Shaping a nanobody against stage V sporulation protein S

The surface our nanobody covers on stage V sporulation protein S, from Streptomyces, has three parts: an acidic stretch, a strand with backbone groups available for hydrogen bonding, and a loop leading into a helix with a partly hydrophobic face. Every structure and binding outcome here is a computational estimate, and none has been measured.

The target sequence is: MPPYSQYVTTKKPLSEETQMKRKEGEDITVLVKSSTAATSLGSMLARSIYEGKRVTLRAVGASAVNQAAKSIAIAQGFAGPRGHDLWVKPHFFDSDIAGKKVTGVAFRVVDHA

The starting nanobody is: QVQLQESGGGLVQPGGSLRLSCAASGLSIEFYNVGWFRQAPGKEREFVAMIRNDGDSTDYADSVKGRFTISRDNGKNTVYLQMDSLKPEDTAVYYCAAVLSSRRTLRNPNRYSSWGQGTQVTVSS

The two are predicted to dock like this:
């Protein structure tokens, strides 16, 4: 497993106009844990998509990543019949969790319907 | 929507301790940012403490920092406010509140979409 030291920093600020042109949809960020029930998270994700919200799932470690990925698949199962088509943009994130600096994987969920 | 119910309030002497509970039902509290607010008679509702859904980072009002501790137990679907070294100035109705969104400062009560009914805390000799 490669070390987190391969973190890539690209700092290019978006213009204020570009940021203002983004949809009104509310951004939600959730930390996914190995103990998170994928069905519960999938249901919350689907409901958030129906409400036009943008959801990012953050996960640290393989088990949490598994739950995040499963939850997105479950959400697509709920959302597909309603005409939603969920896409995922993965990226790394750094955070301070319980006083420790950690690097994990985030999944930005986008509705391409 | 998530339903919230506070408990654990009561009458306590200065210097004493109480633990408030905010029990959630309907939906998992794990996915919510949760805050505690308080309101004394004749005053506006004020921020006390909050815990985030993104790794349990916390924030406290200056007036309670070092004395109060917020925590989360997802297994019991409950958020707690441990209140130590209580002062008469802490007398108020305490409310818990929850919101999914993380985009804004979460000290403002208007950011929260779900509220409990409140529990009375009275600190008196």
């Amino acid at each position: 497993m490669p070390p987190y030291s391969q973190y890539v920093t690209t700092k290019k600020p978006l213009s204020e106009e570009t940021q203002m042109k983004r949809k009104e949809g509310e951004d939600i960020t959730v930390l996914v844990k190995s103990s998170t029930a994928a069905t519960s998270l999938g249901s919350m994700l689907a409901r958030s998509i129906y409400e036009g919200k943008r959801v990012t799932l953050r996960a640290v470690g393989a088990s949490a990543v598994n739950q995040a990925a499963k939850s997105i698949a479950i959400a697509q199962g709920f959302a597909g019949p309603r005409g939603h088509d969920l896409w995922v943009k993965p990226h790394f994130f750094d955070s301070d969790i319980a006083g420790k600096k950690v690097t994990g994987v985030a999944f930005r969920v986008v509705d391409h319907a | 929507q998530v339903q919230l119910q506070e408990s654990g309030g009561g009458l306590v002497q200065p210097g004493g301790s109480l633990r408030l509970s905010c029990a959630a039902s309907g939906l998992s509290i794990e996915f919510y940012n949760v805050g505690w607010f308080r309101q004394a008679p004749g005053k506006e509702r004020e921020f006390v403490a909050m815990i985030r859904n993104d790794g349990d980072s916390t924030d406290y009002a200056d007036s309670v920092k070092g004395r109060f501790t917020i925590s989360r137990d997802n297994g019991k679907n409950t958020v707690y406010l441990q209140m130590d070294s209580l002062k008469p100035e802490d007398t108020a109705v305490y409310y818990c509140a929850a919101v999914l969104s993380s985009r804004r400062t979460l000290r403002n009560p208007n950011r929260y979409s779900s509220w409990g009914q409140g529990t009375q805390v009275t600190v008196s000799s």

Numbering runs sequentially along each chain, without an antibody scheme. In the binder's first recognition loop, CDR1, Phe31 rests against target Val30, Thr36, Ser40, Leu41 and Met44, while Glu30 hydrogen bonds to target Thr36. In CDR2, Asn53 pairs its backbone with that of target Leu31, and Asp56 forms a salt bridge with target Lys33. In CDR3, Leu100 meets target Ile28, while Ser101 and Arg103 lie against target Glu26.

All substitutions are in the binder. Each mutant is built on, and compared with, the best design so far, which we call the template.

Once Phe31Leu + Arg103Lys is adopted, the binder is predicted to hold the target far more loosely. The mutant cannot be placed reliably, so we have only the old contacts to reason from. Leucine lacks the broad ring that lies against the target helix, and lysine keeps the charge but not the flat tip of arginine beside target Glu26. Either could matter.

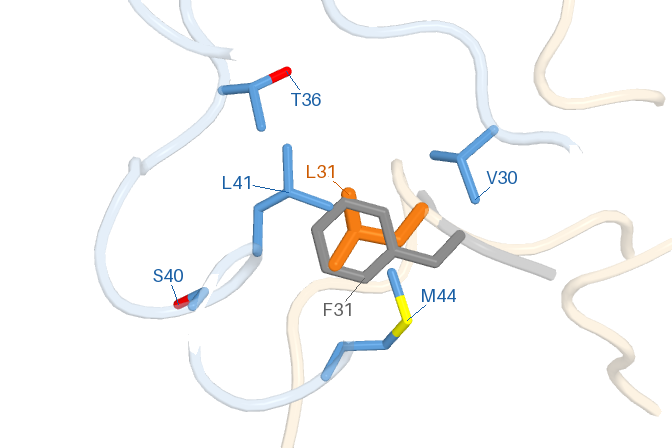
Phe31Leu beside target Val30, Thr36, Ser40, Leu41 and Met44, with the old side chain gray, the new one orange and target residues blue. Throughout, dashed lines are the polar contacts of just the one model drawn; the text goes by what most predictions agree on, which may be fewer bonds.

If Gly26Ser is engineered in, the target is expected to find the binder a tighter partner. Neither residue at this CDR1 position touches the target consistently, and binder Ser101 actually loses a hydrogen bond to target Glu26. The contacts do not explain the gain, though replacing a flexible glycine might steady the loop. This mutant becomes the template.

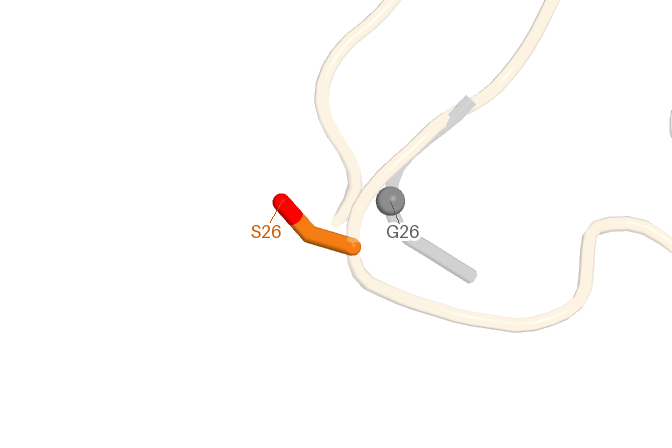
Gly26Ser, with no target residue near enough to draw.

The computed outcome for Phe31Leu + Asn53Gly + Asp56Ala, against the template, is a large loss. No dependable complex emerges. The ring against the helix is gone, alanine cannot form the salt bridge to target Lys33, and glycine may loosen the backbone that pairs with target Leu31. We cannot divide the blame.

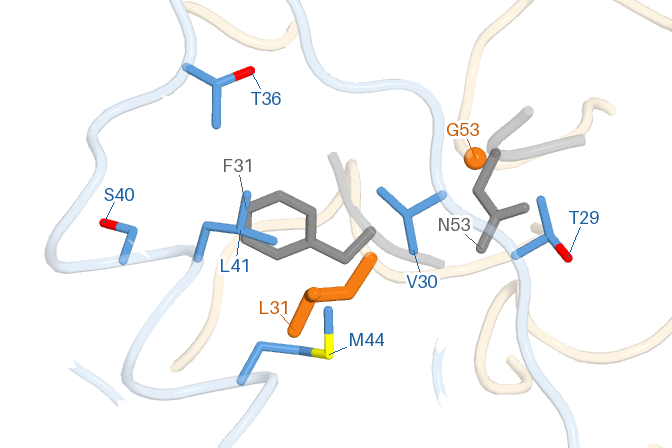
Phe31Leu and Asn53Gly, laid onto the template's pose, with target Thr29, Val30, Thr36, Ser40, Leu41 and Met44.

Should the binder carry Leu27Gln + Ser101Ala + Ser102Leu, its predicted affinity falls. In the template, Leu27 of CDR1 grazes target Arg47, Ser101 brushes target Glu24, Asp27 and Ile28, and Ser102 pairs backbones with target Asp27. The new arrangement is uncertain, but nonpolar replacements for the serines may suit this acidic stretch poorly.

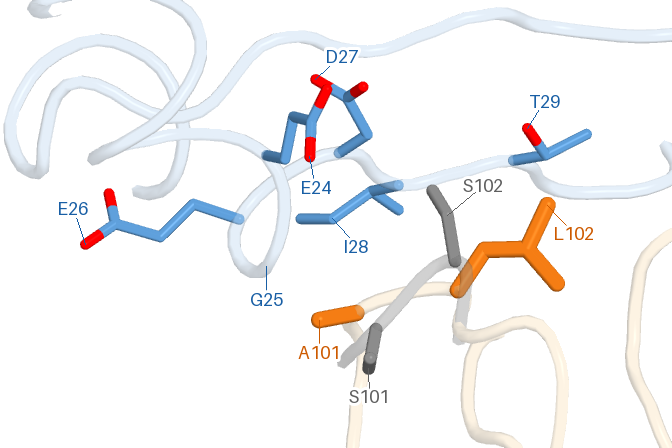
Ser102Leu and Ser101Ala beside target Glu24 through Thr29.

With Asp54Ser adopted alone, modelled binding is much looser. This CDR2 aspartate only skims target Thr29 and Leu31, and the mutant has no trustworthy placement. Such light contacts do not account for so large a drop.

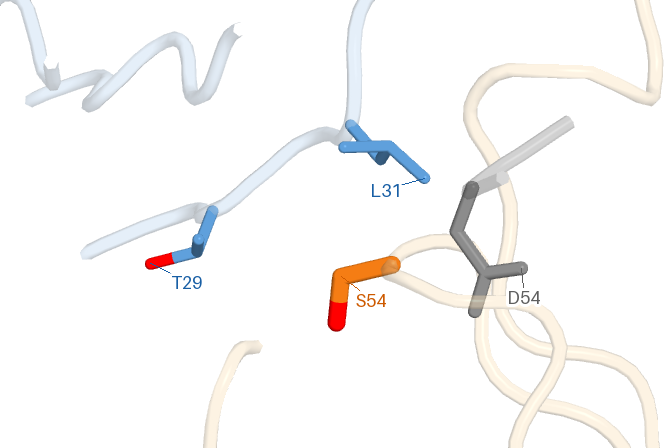
Asp54Ser beside target Thr29 and Leu31.

If we build in Asp54Ser + Arg111Tyr, the target is predicted to find a looser partner. Again the binding geometry is unresolved. The loss is milder than with Asp54Ser alone, hinting that the tyrosine compensates somewhat, although Arg111, in CDR3, has no lasting contact with the target.

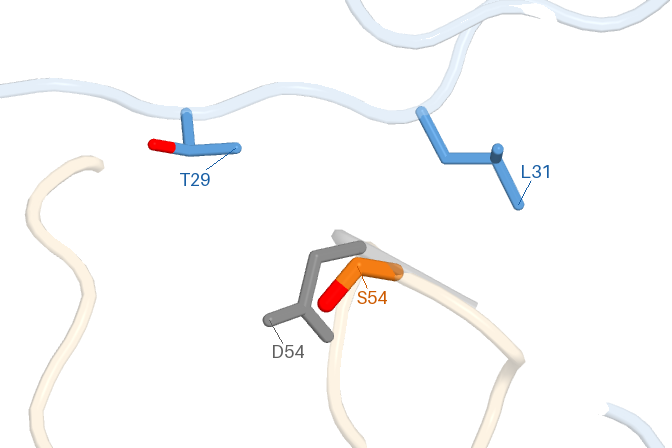
The Asp54Ser substitution of this pair, with target Thr29 and Leu31.

For Asp54Ser + Gly55Asp + Arg104Ser, the predicted outcome relative to the template is a gain. Ser54 now settles against target Thr29, and their backbones hydrogen bond, extending the pairing along the strand. Asp55 lightly touches target Arg58 and Ser95, as well as the Leu31 that glycine reached. In CDR3, Ser104 grazes target Glu24 where arginine had no regular contact, and Arg103 gains contact with target Asp27.

So a substitution that loses alone can belong to a gain. Perhaps moving the negative charge one position along, near target Arg58, lets the backbone approach the strand, but Arg104Ser could also contribute. All three substitutions enter the template.

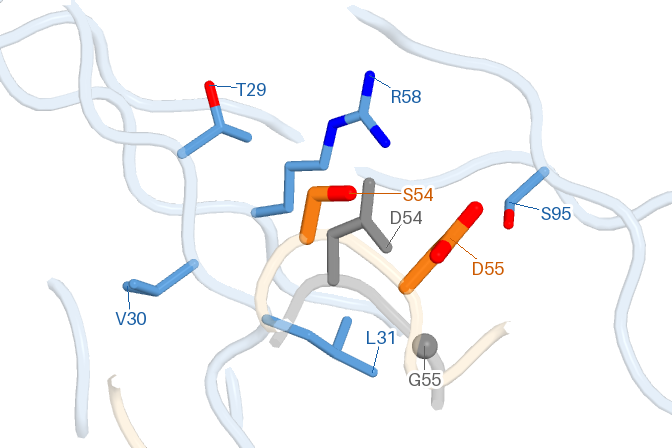
Asp54Ser and Gly55Asp with target Thr29, Val30, Leu31, Arg58 and Ser95.

Should the binder take on Phe31Leu + Arg103Pro, its affinity is expected to fall sharply. The template's Arg103 lies along target Lys23, Glu24 and Asp27. Proline removes that reach and charge and constrains the backbone, while leucine offers the helix less surface. Both are plausible causes, with no reliable complex to check them against.

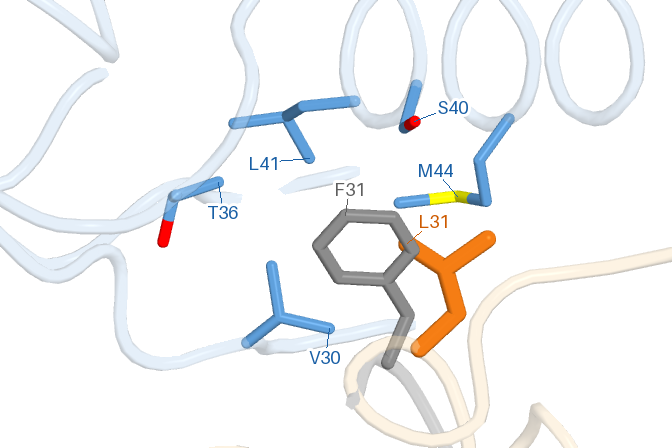
Phe31Leu, laid onto the template's pose, with target Val30, Thr36, Ser40, Leu41 and Met44.

Once Ser104Asn is introduced, the binder is predicted to bind about as before. The light touch on target Glu24 disappears, as does the contact between binder Arg103 and target Asp27. Neither seems to contribute much here, and we keep the serine.

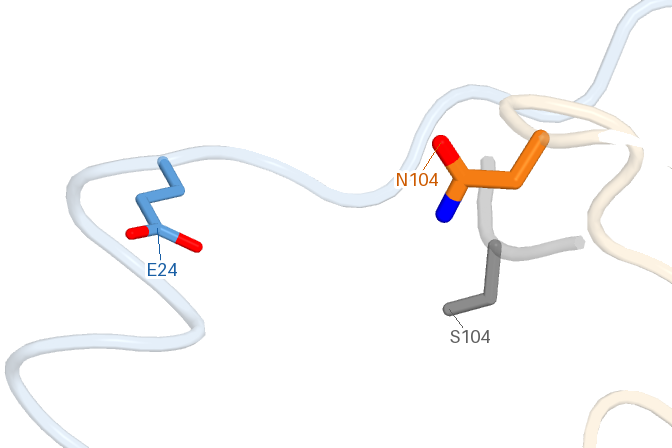
Ser104Asn beside target Glu24.

If Phe31Met + Arg103Met + Ser104Gly is engineered in, the target meets what is computed to be a far looser partner. No convincing placement results. Methionine is hydrophobic but flexible, so it may replace the rigid ring poorly. At position 103 it removes a positive charge near target Glu24 and Asp27, and the neighbouring glycine may slacken CDR3.

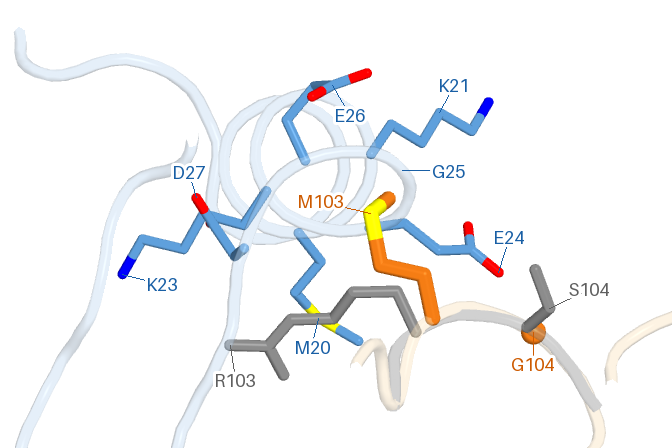
Arg103Met and Ser104Gly, laid onto the template's pose, with target Met20, Lys21 and Lys23 through Asp27.

Set against the template, the modelled outcome for Phe31Leu + Arg103Ile is a heavy loss. The new contacts cannot be read. Branched, nonpolar isoleucine seems a poor match for the acidic stretch, but every mutant containing Phe31Leu has dropped steeply, which makes the missing ring the common suspect.

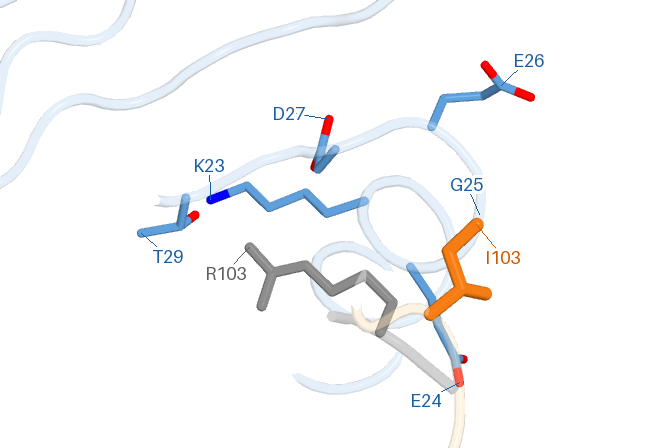
Arg103Ile, laid onto the template's pose, with target Lys23 through Asp27 and Thr29.

Should the binder carry Ile29Val + Arg111Tyr, its predicted affinity rises. Neither position, in CDR1 and CDR3 respectively, holds a contact with the target before or after. Elsewhere, binder Leu100 gains contact with target Met44, and Ser101 lies against target Gly25 and hydrogen bonds to its backbone, while Arg103 lets go of target Asp27. We may infer that CDR3 sits differently, without knowing which substitution moves it. Both join the template.

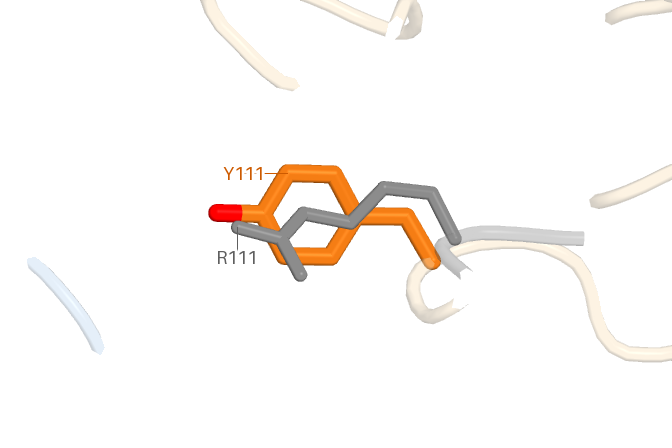
Arg111Tyr, with no target residue within drawing range.

With Asn33Ser in place, the binder is predicted to bind far more loosely. Neither side chain at this CDR1 position engages the target steadily, yet Ser101 loses its hold on target Gly25, and Ser102 loses its backbone pairing with target Asp27. The asparagine may support CDR3 from within the nanobody.

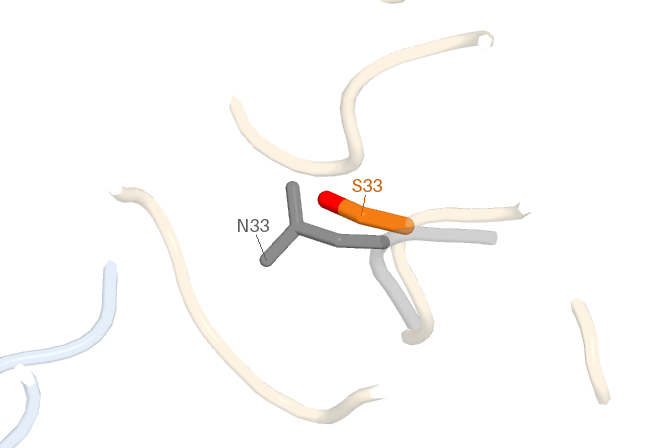
Asn33Ser, with no target residue close enough to show.

If we introduce Asn33Ser + Ser113Thr, the target is expected to find a looser partner. Both positions lack persistent target contacts, before and after. The same CDR3 bonds are lost, but Ser102 now leans on target Thr29, which may be why the loss is smaller than with Asn33Ser alone.

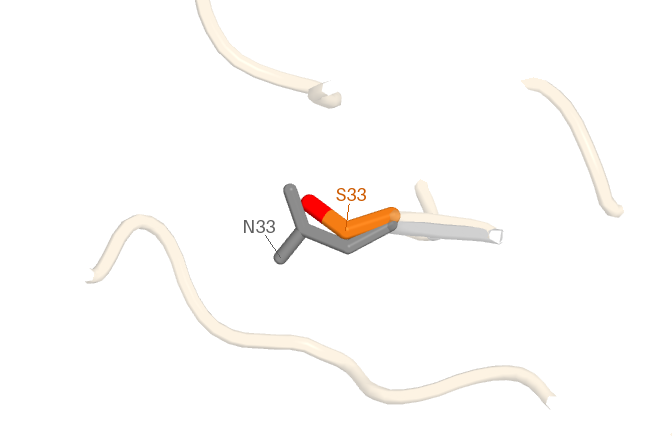
Asn33Ser, with the old binder laid onto the new pose and no target residue near enough to draw.

The computed outcome for Ser104Tyr, compared with the template, is a loss. In this template, Ser104 hydrogen bonds to target Glu24 through both its backbone and its side chain. Tyrosine keeps only the backbone bond, presumably because its hydroxyl sits too far out to take over.

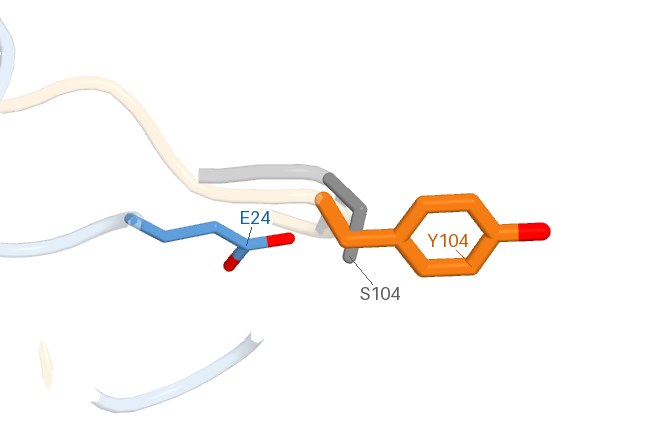
Ser104Tyr beside target Glu24.

Should the binder bear Phe31Val + Ser102His, its modelled affinity falls steeply. The mutant finds no well-defined position. Valine is probably too short to cover the helix as phenylalanine does, and histidine may crowd the place where Ser102 bonds to the backbones of target Asp27 and Thr29.

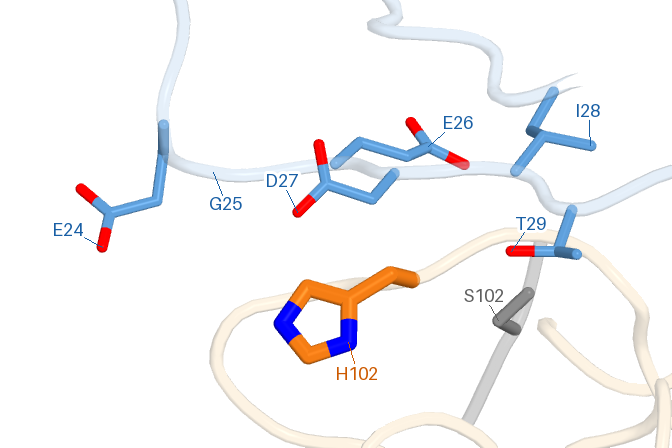
Ser102His beside target Glu24 through Thr29.

The best design overall therefore carries Gly26Ser + Ile29Val + Asp54Ser + Gly55Asp + Arg104Ser + Arg111Tyr. It is predicted to bind far better than the starting nanobody, with moderate confidence in the modelled interface.

Its sequence is: QVQLQESGGGLVQPGGSLRLSCAASSLSVEFYNVGWFRQAPGKEREFVAMIRNSDDSTDYADSVKGRFTISRDNGKNTVYLQMDSLKPEDTAVYYCAAVLSSRSTLRNPNYYSSWGQGTQVTVSS

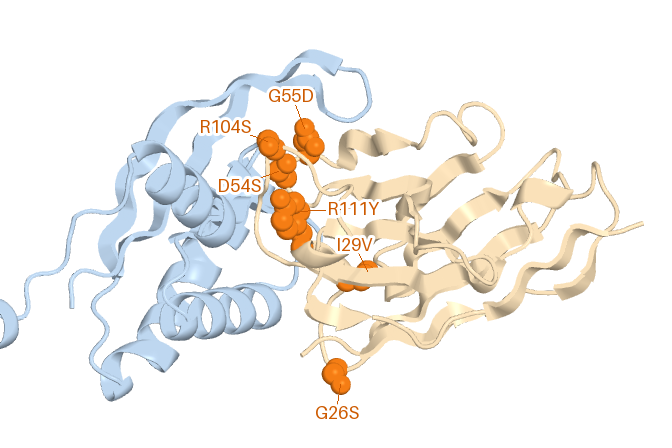
The whole final complex, with the target pale blue, the binder pale orange and side chains that differ from the start as orange spheres.

What does this target want from a binder? At its helix, the predictions favor hydrophobic cover from an aromatic Phe31 and from Leu100. Every mutant replacing Phe31 fares far worse, although none changes it alone. At the target's loop, the favored design keeps acidic side chains, Glu30 for target Thr36 and Asp56 for target Lys33. Along the strand it pairs backbones through Asn53, Ser54 and Ser102, with Ser54 favored only in the company of Asp55 and Ser104. At the acidic stretch it offers small hydroxyl side chains, Ser101 and Ser104.

Away from direct contact, the predictions favor Ser26, Asn33, and Val29 together with Tyr111. They argue against trading the Phe31 ring for an aliphatic side chain, putting large residues in place of CDR3's contacting serines, and assuming that a residue is free to change because it does not touch the target.